The target is a 3'-5' exonuclease-like protein from Syzygium oleosum, and the chain used here may be a single domain of it.

Target sequence: MSSHEISIIDHEIKEYTHNIYTVTFHDYSIQTMVTHSHSIATDWLTSCSSELRDVGSSRNSGLHIIGLDIGWFPNLHDQDNPVALLQIAVGMRCLIFLFQHELGIPQSLIDFLGNCSYVFVGVGIHDNVQKLVNHHGLNVTNVKDLHDWAEGCDRAEGPLS

The site consists mostly of strands rich in nonpolar and aromatic side chains, together with the loops around them. The binder is an 82-residue miniprotein with a short strand followed by three helices.

Starting design: MSGPRVTRISAEDPDAQEALLALAVMKPRLLARLGEGAPDPEARALLEAVREARRRFSEMSPEERAEVMRELERRFAAWRRR

Structure prediction before any mutation:
Amino acid sequence: MSSHEISIIDHEIKEYTHNIYTVTFHDYSIQTMVTHSHSIATDWLTSCSSELRDVGSSRNSGLHIIGLDIGWFPNLHDQDNPVALLQIAVGMRCLIFLFQHELGIPQSLIDFLGNCSYVFVGVGIHDNVQKLVNHHGLNVTNVKDLHDWAEGCDRAEGPLS
Amino acid sequence: MSGPRVTRISAEDPDAQEALLALAVMKPRLLARLGEGAPDPEARALLEAVREARRRFSEMSPEERAEVMRELERRFAAWRRR
Repeated sequence: MSSHEISIIDHEIKEYTHNIYTVTFHDYSIQTMVTHSHSIATDWLTSCSSELRDVGSSRNSGLHIIGLDIGWFPNLHDQDNPVALLQIAVGMRCLIFLFQHELGIPQSLIDFLGNCSYVFVGVGIHDNVQKLVNHHGLNVTNVKDLHDWAEGCDRAEGPLS
Repeated sequence: MSGPRVTRISAEDPDAQEALLALAVMKPRLLARLGEGAPDPEARALLEAVREARRRFSEMSPEERAEVMRELERRFAAWRRR
């Protein structure tokens, strides 16, 4: 028996504030939260922080590696924006946080990105962090740029991340 | 008055929106793996392919998108199983 086809399961959330998708790659799945809601993002981040603390408590380094990206989803917004969303991957879970100008930034996101126990990894991440600061006043404390990944990792900002 | 509705993947262009969501979740997961420091040439190759697919997405036909996404998703699943 083969695993099911690659698919996306929409959990059909009734609220306007978020969507939950199970993004499946054969027998491997990533639970994905898409939200602009401060309370939902806070619950997600708090849950991840608790899981990371439990896993990492036995290690001397104490640092957790977290994938970080910024960008936008074409066709999900009326206008493209250089920093319209933030993507965070923790284990088998992904948060896609949608910035909404009038809602501001949840304190839980500020605390999460500022947590010295995490290292946020990206390509061109220093430029992306500068964009987060400029557009949203949002700092990321510990970063690791994969610029040695290929000589092009240090290239100037493009329209895509 | 609350913020805008978080948009669902719609029937009008569900294949394109599903592909973009899949790319959006693959990339940060690959970044996390590569940040762990141990060599992983397939994770690197996949990250490059995901970035290229995102860059070229609007230029690809629906048939090319489907072919690219099937291959990327197969490779991602195989990589993750390792």

All structures and binding outcomes here come from calculation, and none has been measured. Each variant is built on the best design so far, called the baseline, and compared with it.

R8E is a much poorer predicted binder than the starting design. Arg8, on the binder's strand, forms a salt bridge with target Asp10, while the glutamate variant has no reliable placement on the target. Reversing the charge would put two carboxylates close together, a plausible cause in this arrangement of the strand. Arg8 stays.

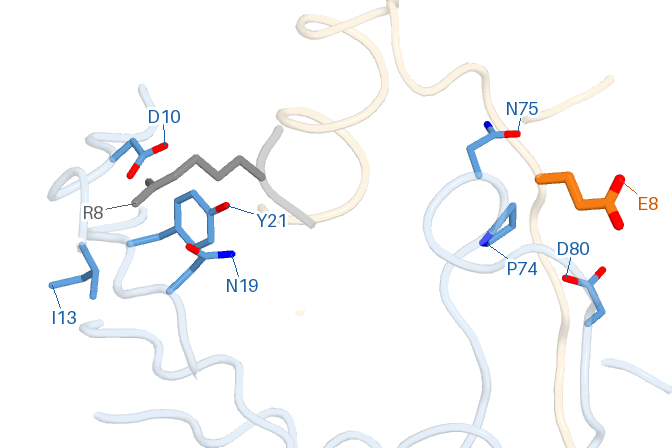
R8E overlaid on the baseline pose near target Asp10, Asn19 and Tyr21, with the old side chain in gray, the new one in orange and target residues in blue. The close-ups each come from a single predicted structure, whose polar contacts are dashed; the text follows the consensus of the predictions, so the two can differ.

G35A is strongly disfavored by the calculation. Gly35, in the binder's first helix, makes a backbone hydrogen bond to target Lys144, and with alanine there the complex cannot be modelled with confidence. Alanine normally suits a helix, so the likely difficulty is that even a methyl group crowds this close approach. Glycine is retained.

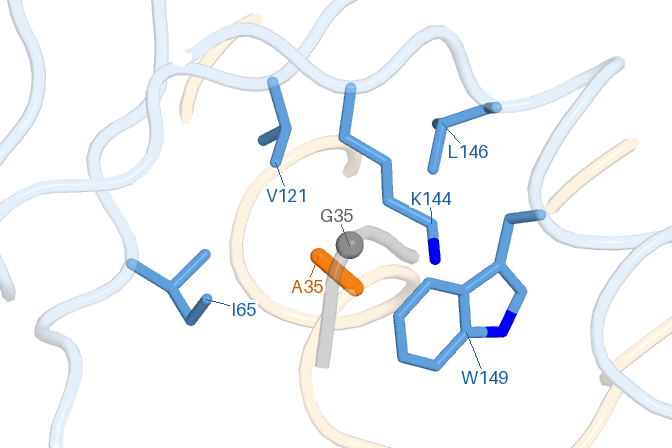
G35A with target Ile65, Val121, Lys144, Leu146 and Trp149.

The pair E18I and R29K is predicted to bind far more weakly. In the binder's first helix, Glu18 rests against target Ile8, and Arg29 only grazes target Tyr28, Ala89 and Gly91. The variant has no dependable pose, so the contacts cannot say which edit is responsible. Both are dropped.

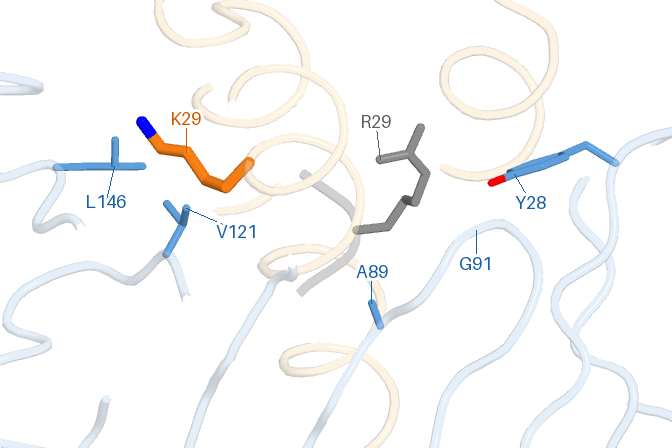
R29K overlaid on the baseline pose near target Tyr28, Ala89 and Gly91.

R8M with F76N is predicted to be very harmful. Methionine cannot make the salt bridge from binder Arg8 to target Asp10. Asparagine is a small, polar replacement for Phe76, which reaches from the third helix to target Phe25, Tyr28 and Ile30. Either loss could explain why no convincing complex emerges, and the baseline stands.

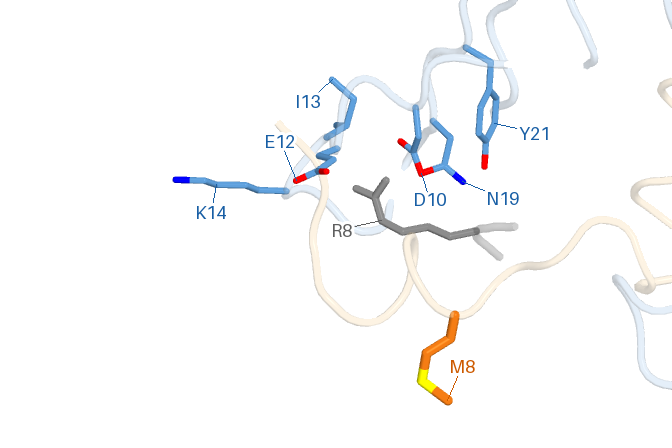
R8M overlaid on the baseline pose near target Asp10, Glu12 and Tyr21.

Combining V25I and A77E gives a much poorer predicted binder. Val25, in the first helix, nestles among target Val23, Phe25, Ile30, Thr32 and Cys94, while Ala77, in the third, lies against target Phe25 and His26. Both edits add bulk at existing contacts, and one adds charge. Crowding may be why the pose becomes uncertain, though the two effects cannot be separated. Neither edit is kept.

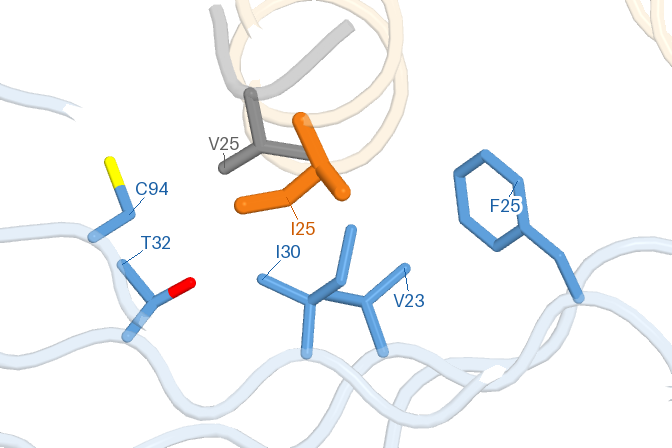
V25I among target Val23, Phe25, Ile30, Thr32 and Cys94.

The calculation heavily disfavors L47T with F76M, and again finds no trustworthy pose. Leu47, in the binder's second helix, only brushes target Val123. At position 76, methionine preserves nonpolar character but gives up the flat ring that meets target Phe25 and Tyr28. That ring may matter, although threonine could also weaken the helix. The baseline is unchanged.

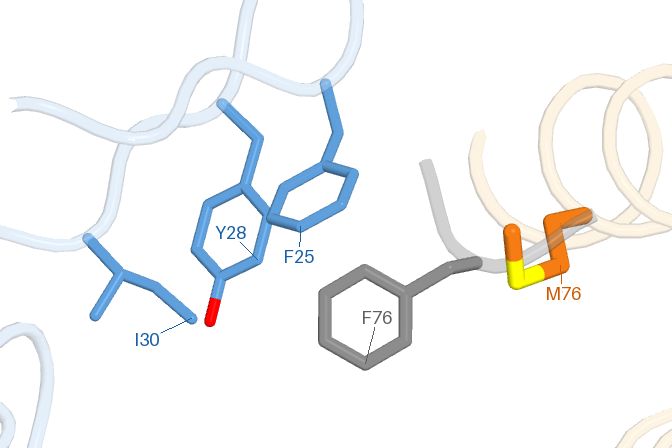
F76M overlaid on the baseline pose beside target Phe25, Tyr28 and Ile30.

R29Q is predicted to bind more tightly. Where binder Arg29 made only glancing contact, glutamine hydrogen-bonds to target Tyr28 and the backbone of Gly91, and lies against Ile30. A shorter, neutral amide that can both donate and accept hydrogen bonds seems to suit this partly nonpolar spot. Elsewhere, binder Leu31 gains contact with target Val121, while some contacts lapse, including the backbone hydrogen bond from binder Thr7 to target Asn19. This variant becomes the baseline.

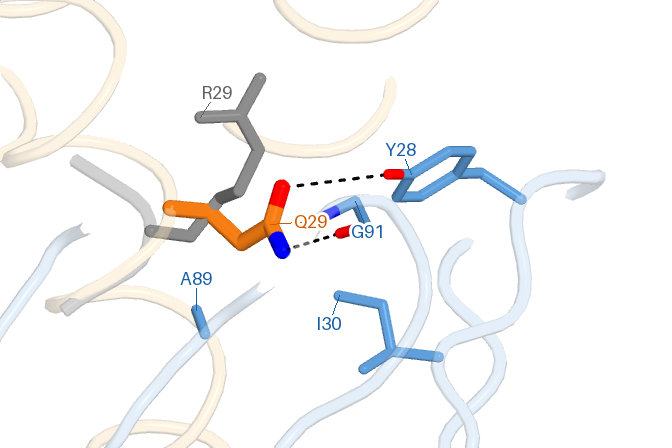
R29Q with target Tyr28, Ile30, Ala89 and Gly91.

G35W is predicted to be severely harmful. The largest side chain replaces the binder glycine whose backbone bonds to target Lys144, and no secure placement remains. Together with the alanine result, this suggests there is little room for a side chain here. The edit is discarded.

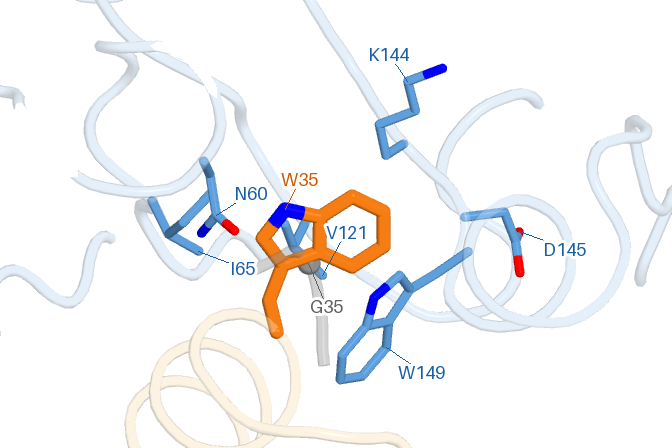
G35W near target Ile65, Val121, Lys144 and Trp149.

L34E makes a far poorer predicted binder. Leu34, in the first helix, leans on target Leu146, and glutamate still touches that residue. Holding a carboxylate against a nonpolar side chain probably costs hydration without supplying a charged partner. The binder also loses contacts from Leu31 to target Val121 and from Arg51 to target Val123, although Leu31 picks up Val123. Leucine stays.

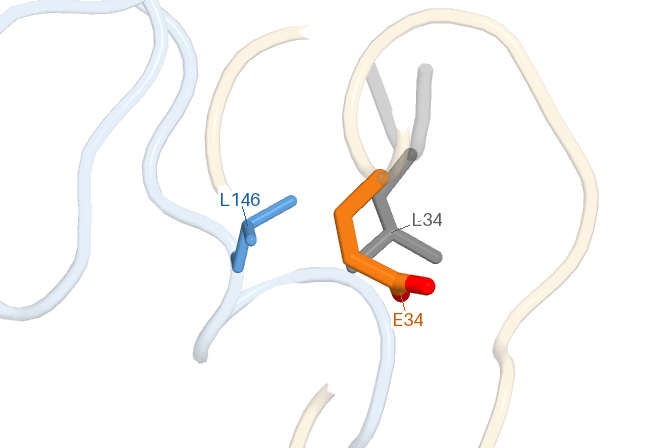
L34E beside target Leu146.

A32I with R54W is favored by the calculation. In the binder's first helix, Ala32 scarcely reaches target Ile65, Ile66 and Gly67, whereas isoleucine settles against Ala89. In the second helix, Arg54 skims target Trp72 and Pro74, whereas tryptophan hydrogen-bonds to the Trp72 backbone and packs against Trp72, Phe73, Pro74 and Leu85. Binder Phe57 also gains contact with target Pro74. Both edits appear to fill underused nonpolar space, and their separate contributions are unknown. Both enter the baseline.

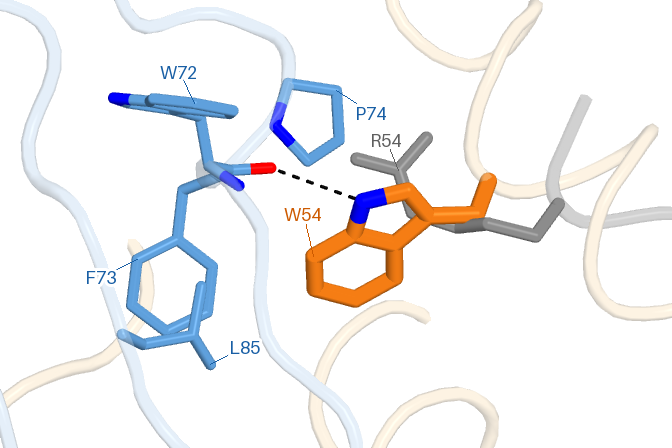
R54W with target Trp72, Phe73, Pro74 and Leu85.

P4I is predicted to be harmless, with no clear benefit. Pro4, in the loop before the binder's strand, by now only just touches target Tyr16, and isoleucine makes no lasting contact. The position seems to contribute little in this pose, and the baseline keeps its proline.

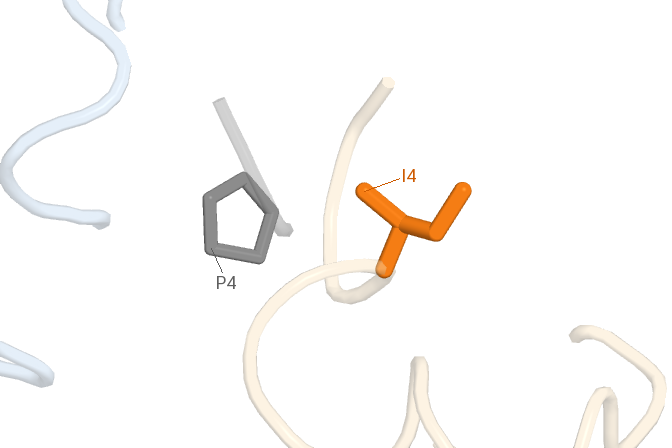
P4I with the earlier binder overlaid on the new pose and no target residue near enough to draw.

R44E with E73D leaves predicted binding about the same. Arg44, in the second helix, has marginal contact with target Trp149 and Leu160, and glutamate has no steady partner. In the third helix, Asp73 keeps the contact Glu73 made with target Ile6 and adds Glu5. Binder Arg80 gains a salt bridge to target Asp27, while binder Arg8 loses its bridge to Asp10 and Gln29 its hydrogen bond to Tyr28. Gains and losses may cancel, and the edits are not carried forward.

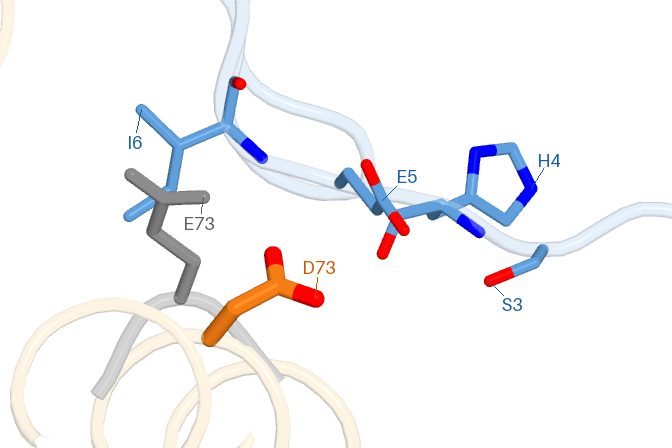
E73D near target Ser3, His4, Glu5 and Ile6.

P14I with P28G is a better predicted binder. Pro14, in a binder loop, has no persistent target contact, and isoleucine just reaches target Ile8. Pro28, within the first helix, sits against target Gly67 and Ala89, while glycine only lightly touches Gln87 and Ala89.

These small contacts do not explain the gain, but the pose also shifts. The binder's Thr7 leaves target Thr17 and His18, and Arg8 exchanges Asp10 for Glu5 as its salt-bridge partner. Binder Arg5 now pairs backbone to backbone with target Asp10, and Pro4 and Val6 meet target Ile9. Removing rigid prolines may allow this new strand pairing, though neither edit can be credited alone. The pair joins the baseline.

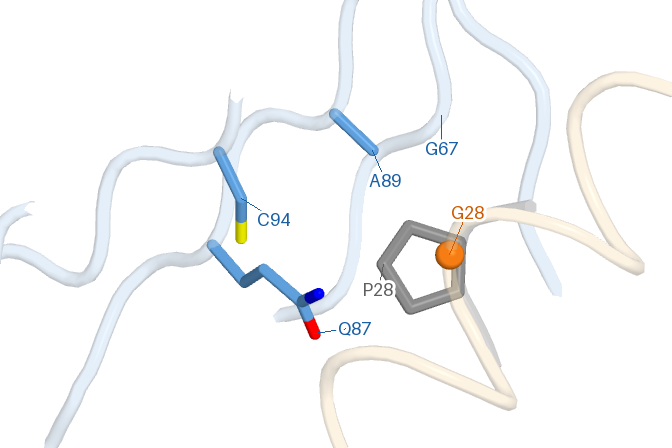
P28G near target Gly67, Gln87, Ala89 and Cys94.

R8N makes little difference to predicted binding. Asparagine gives up the salt bridge from binder Arg8 to target Glu5 and finds no stable partner. The pose shifts again, losing the backbone pairing of binder Arg5 with target Asp10, while binder Asp13 gains a hydrogen bond to target His77. A positive charge at position 8 thus appears dispensable in this background, so the earlier R8E result may reflect repulsion more than a lost bridge. The baseline remains.

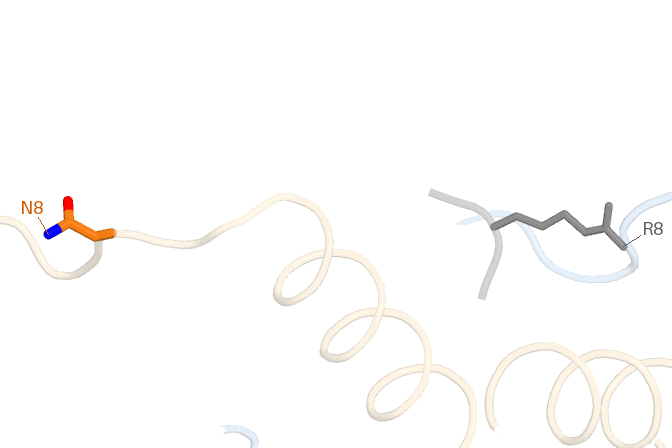
R8N with the earlier binder overlaid on the new pose and no target residue within drawing range.

R8H with L31N is predicted to bind more weakly. Histidine, like asparagine, loses the bridge to target Glu5. Leu31, in the binder's first helix, covers target Gly67 and Gly122, while Asn31 touches Leu146 instead. Since R8N was tolerated, the loss of leucine's nonpolar cover is the likelier cause, although neither edit is tested alone. Both are set aside.

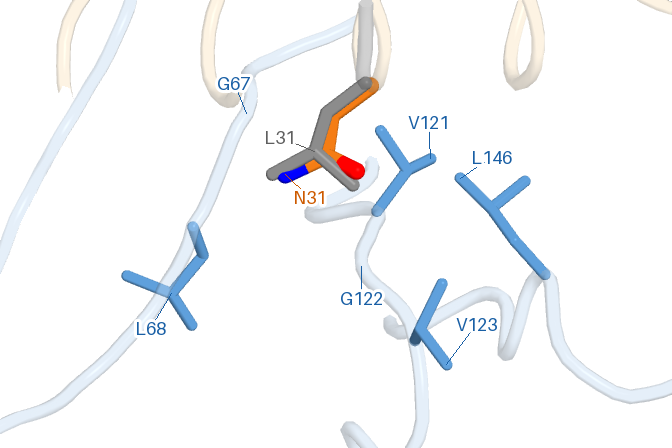
L31N near target Gly67, Val121, Gly122 and Leu146.

G35K with F57L is strongly disfavored by the calculation. The binder adopts a different pose, in which Lys35 lies against target Tyr16 and the backbone bond to Lys144 is gone. In the second helix, Phe57 had rested on target Leu76, but leucine makes no consistent contact. The result fits the other replacements of Gly35, though F57L may contribute. Neither is adopted.

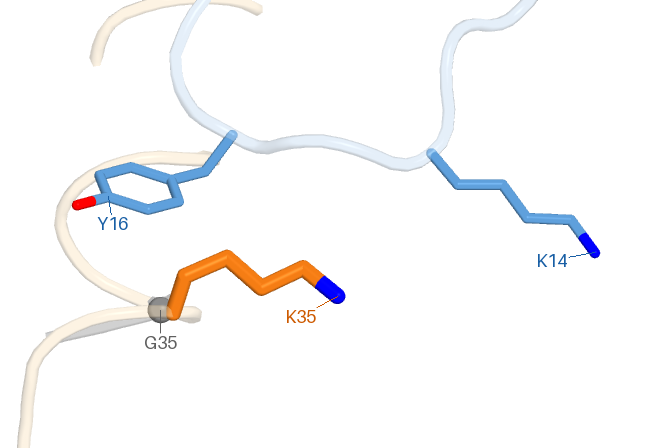
G35K with the earlier binder overlaid on the new pose near target Lys14 and Tyr16.

The best design overall carries P14I, P28G, R29Q, A32I and R54W. It is a far better predicted binder than the starting design, and its interface is modelled with confidence.

Final design: MSGPRVTRISAEDIDAQEALLALAVMKGQLLIRLGEGAPDPEARALLEAVREAWRRFSEMSPEERAEVMRELERRFAAWRRR

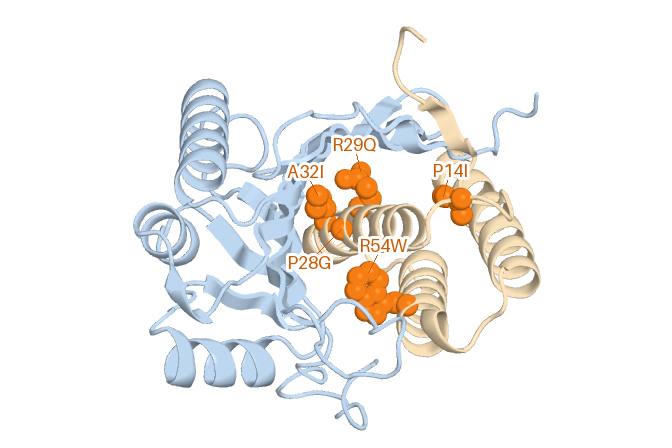
The whole final complex, with the target in pale blue, the binder in pale orange and side chains that differ from the start as orange spheres.

The predictions favor a binder whose first helix lays nonpolar side chains across the target's strands: Val25 against Val23, Phe25 and Ile30, Leu31 over Gly67 and Gly122, Ile32 against Ala89 and Val90, and Leu34 on Leu146. Among these, they favor glutamine at 29, bonded to the target's Gly91 backbone, and glycine at 35, next to target Lys144. Aromatic residues flank this helix, with binder Trp54 at target Trp72, Phe73 and Pro74, and binder Phe76 at target Phe25. The binder's strand pairs with the target backbone from Ile6 to Asp10. Support for the residues at binder positions 25, 31, 32, 54 and 76, and for removing the prolines at 14 and 28, comes from combined edits and the modelled contacts.

The calculations argue most clearly against adding a side chain at binder position 35, placing a negative charge at 34, or putting glutamate at 8 where it would face target Asp10. More tentatively, they disfavor a polar residue at 31, extra bulk at 25 or 77, and loss of the aromatic ring at 76.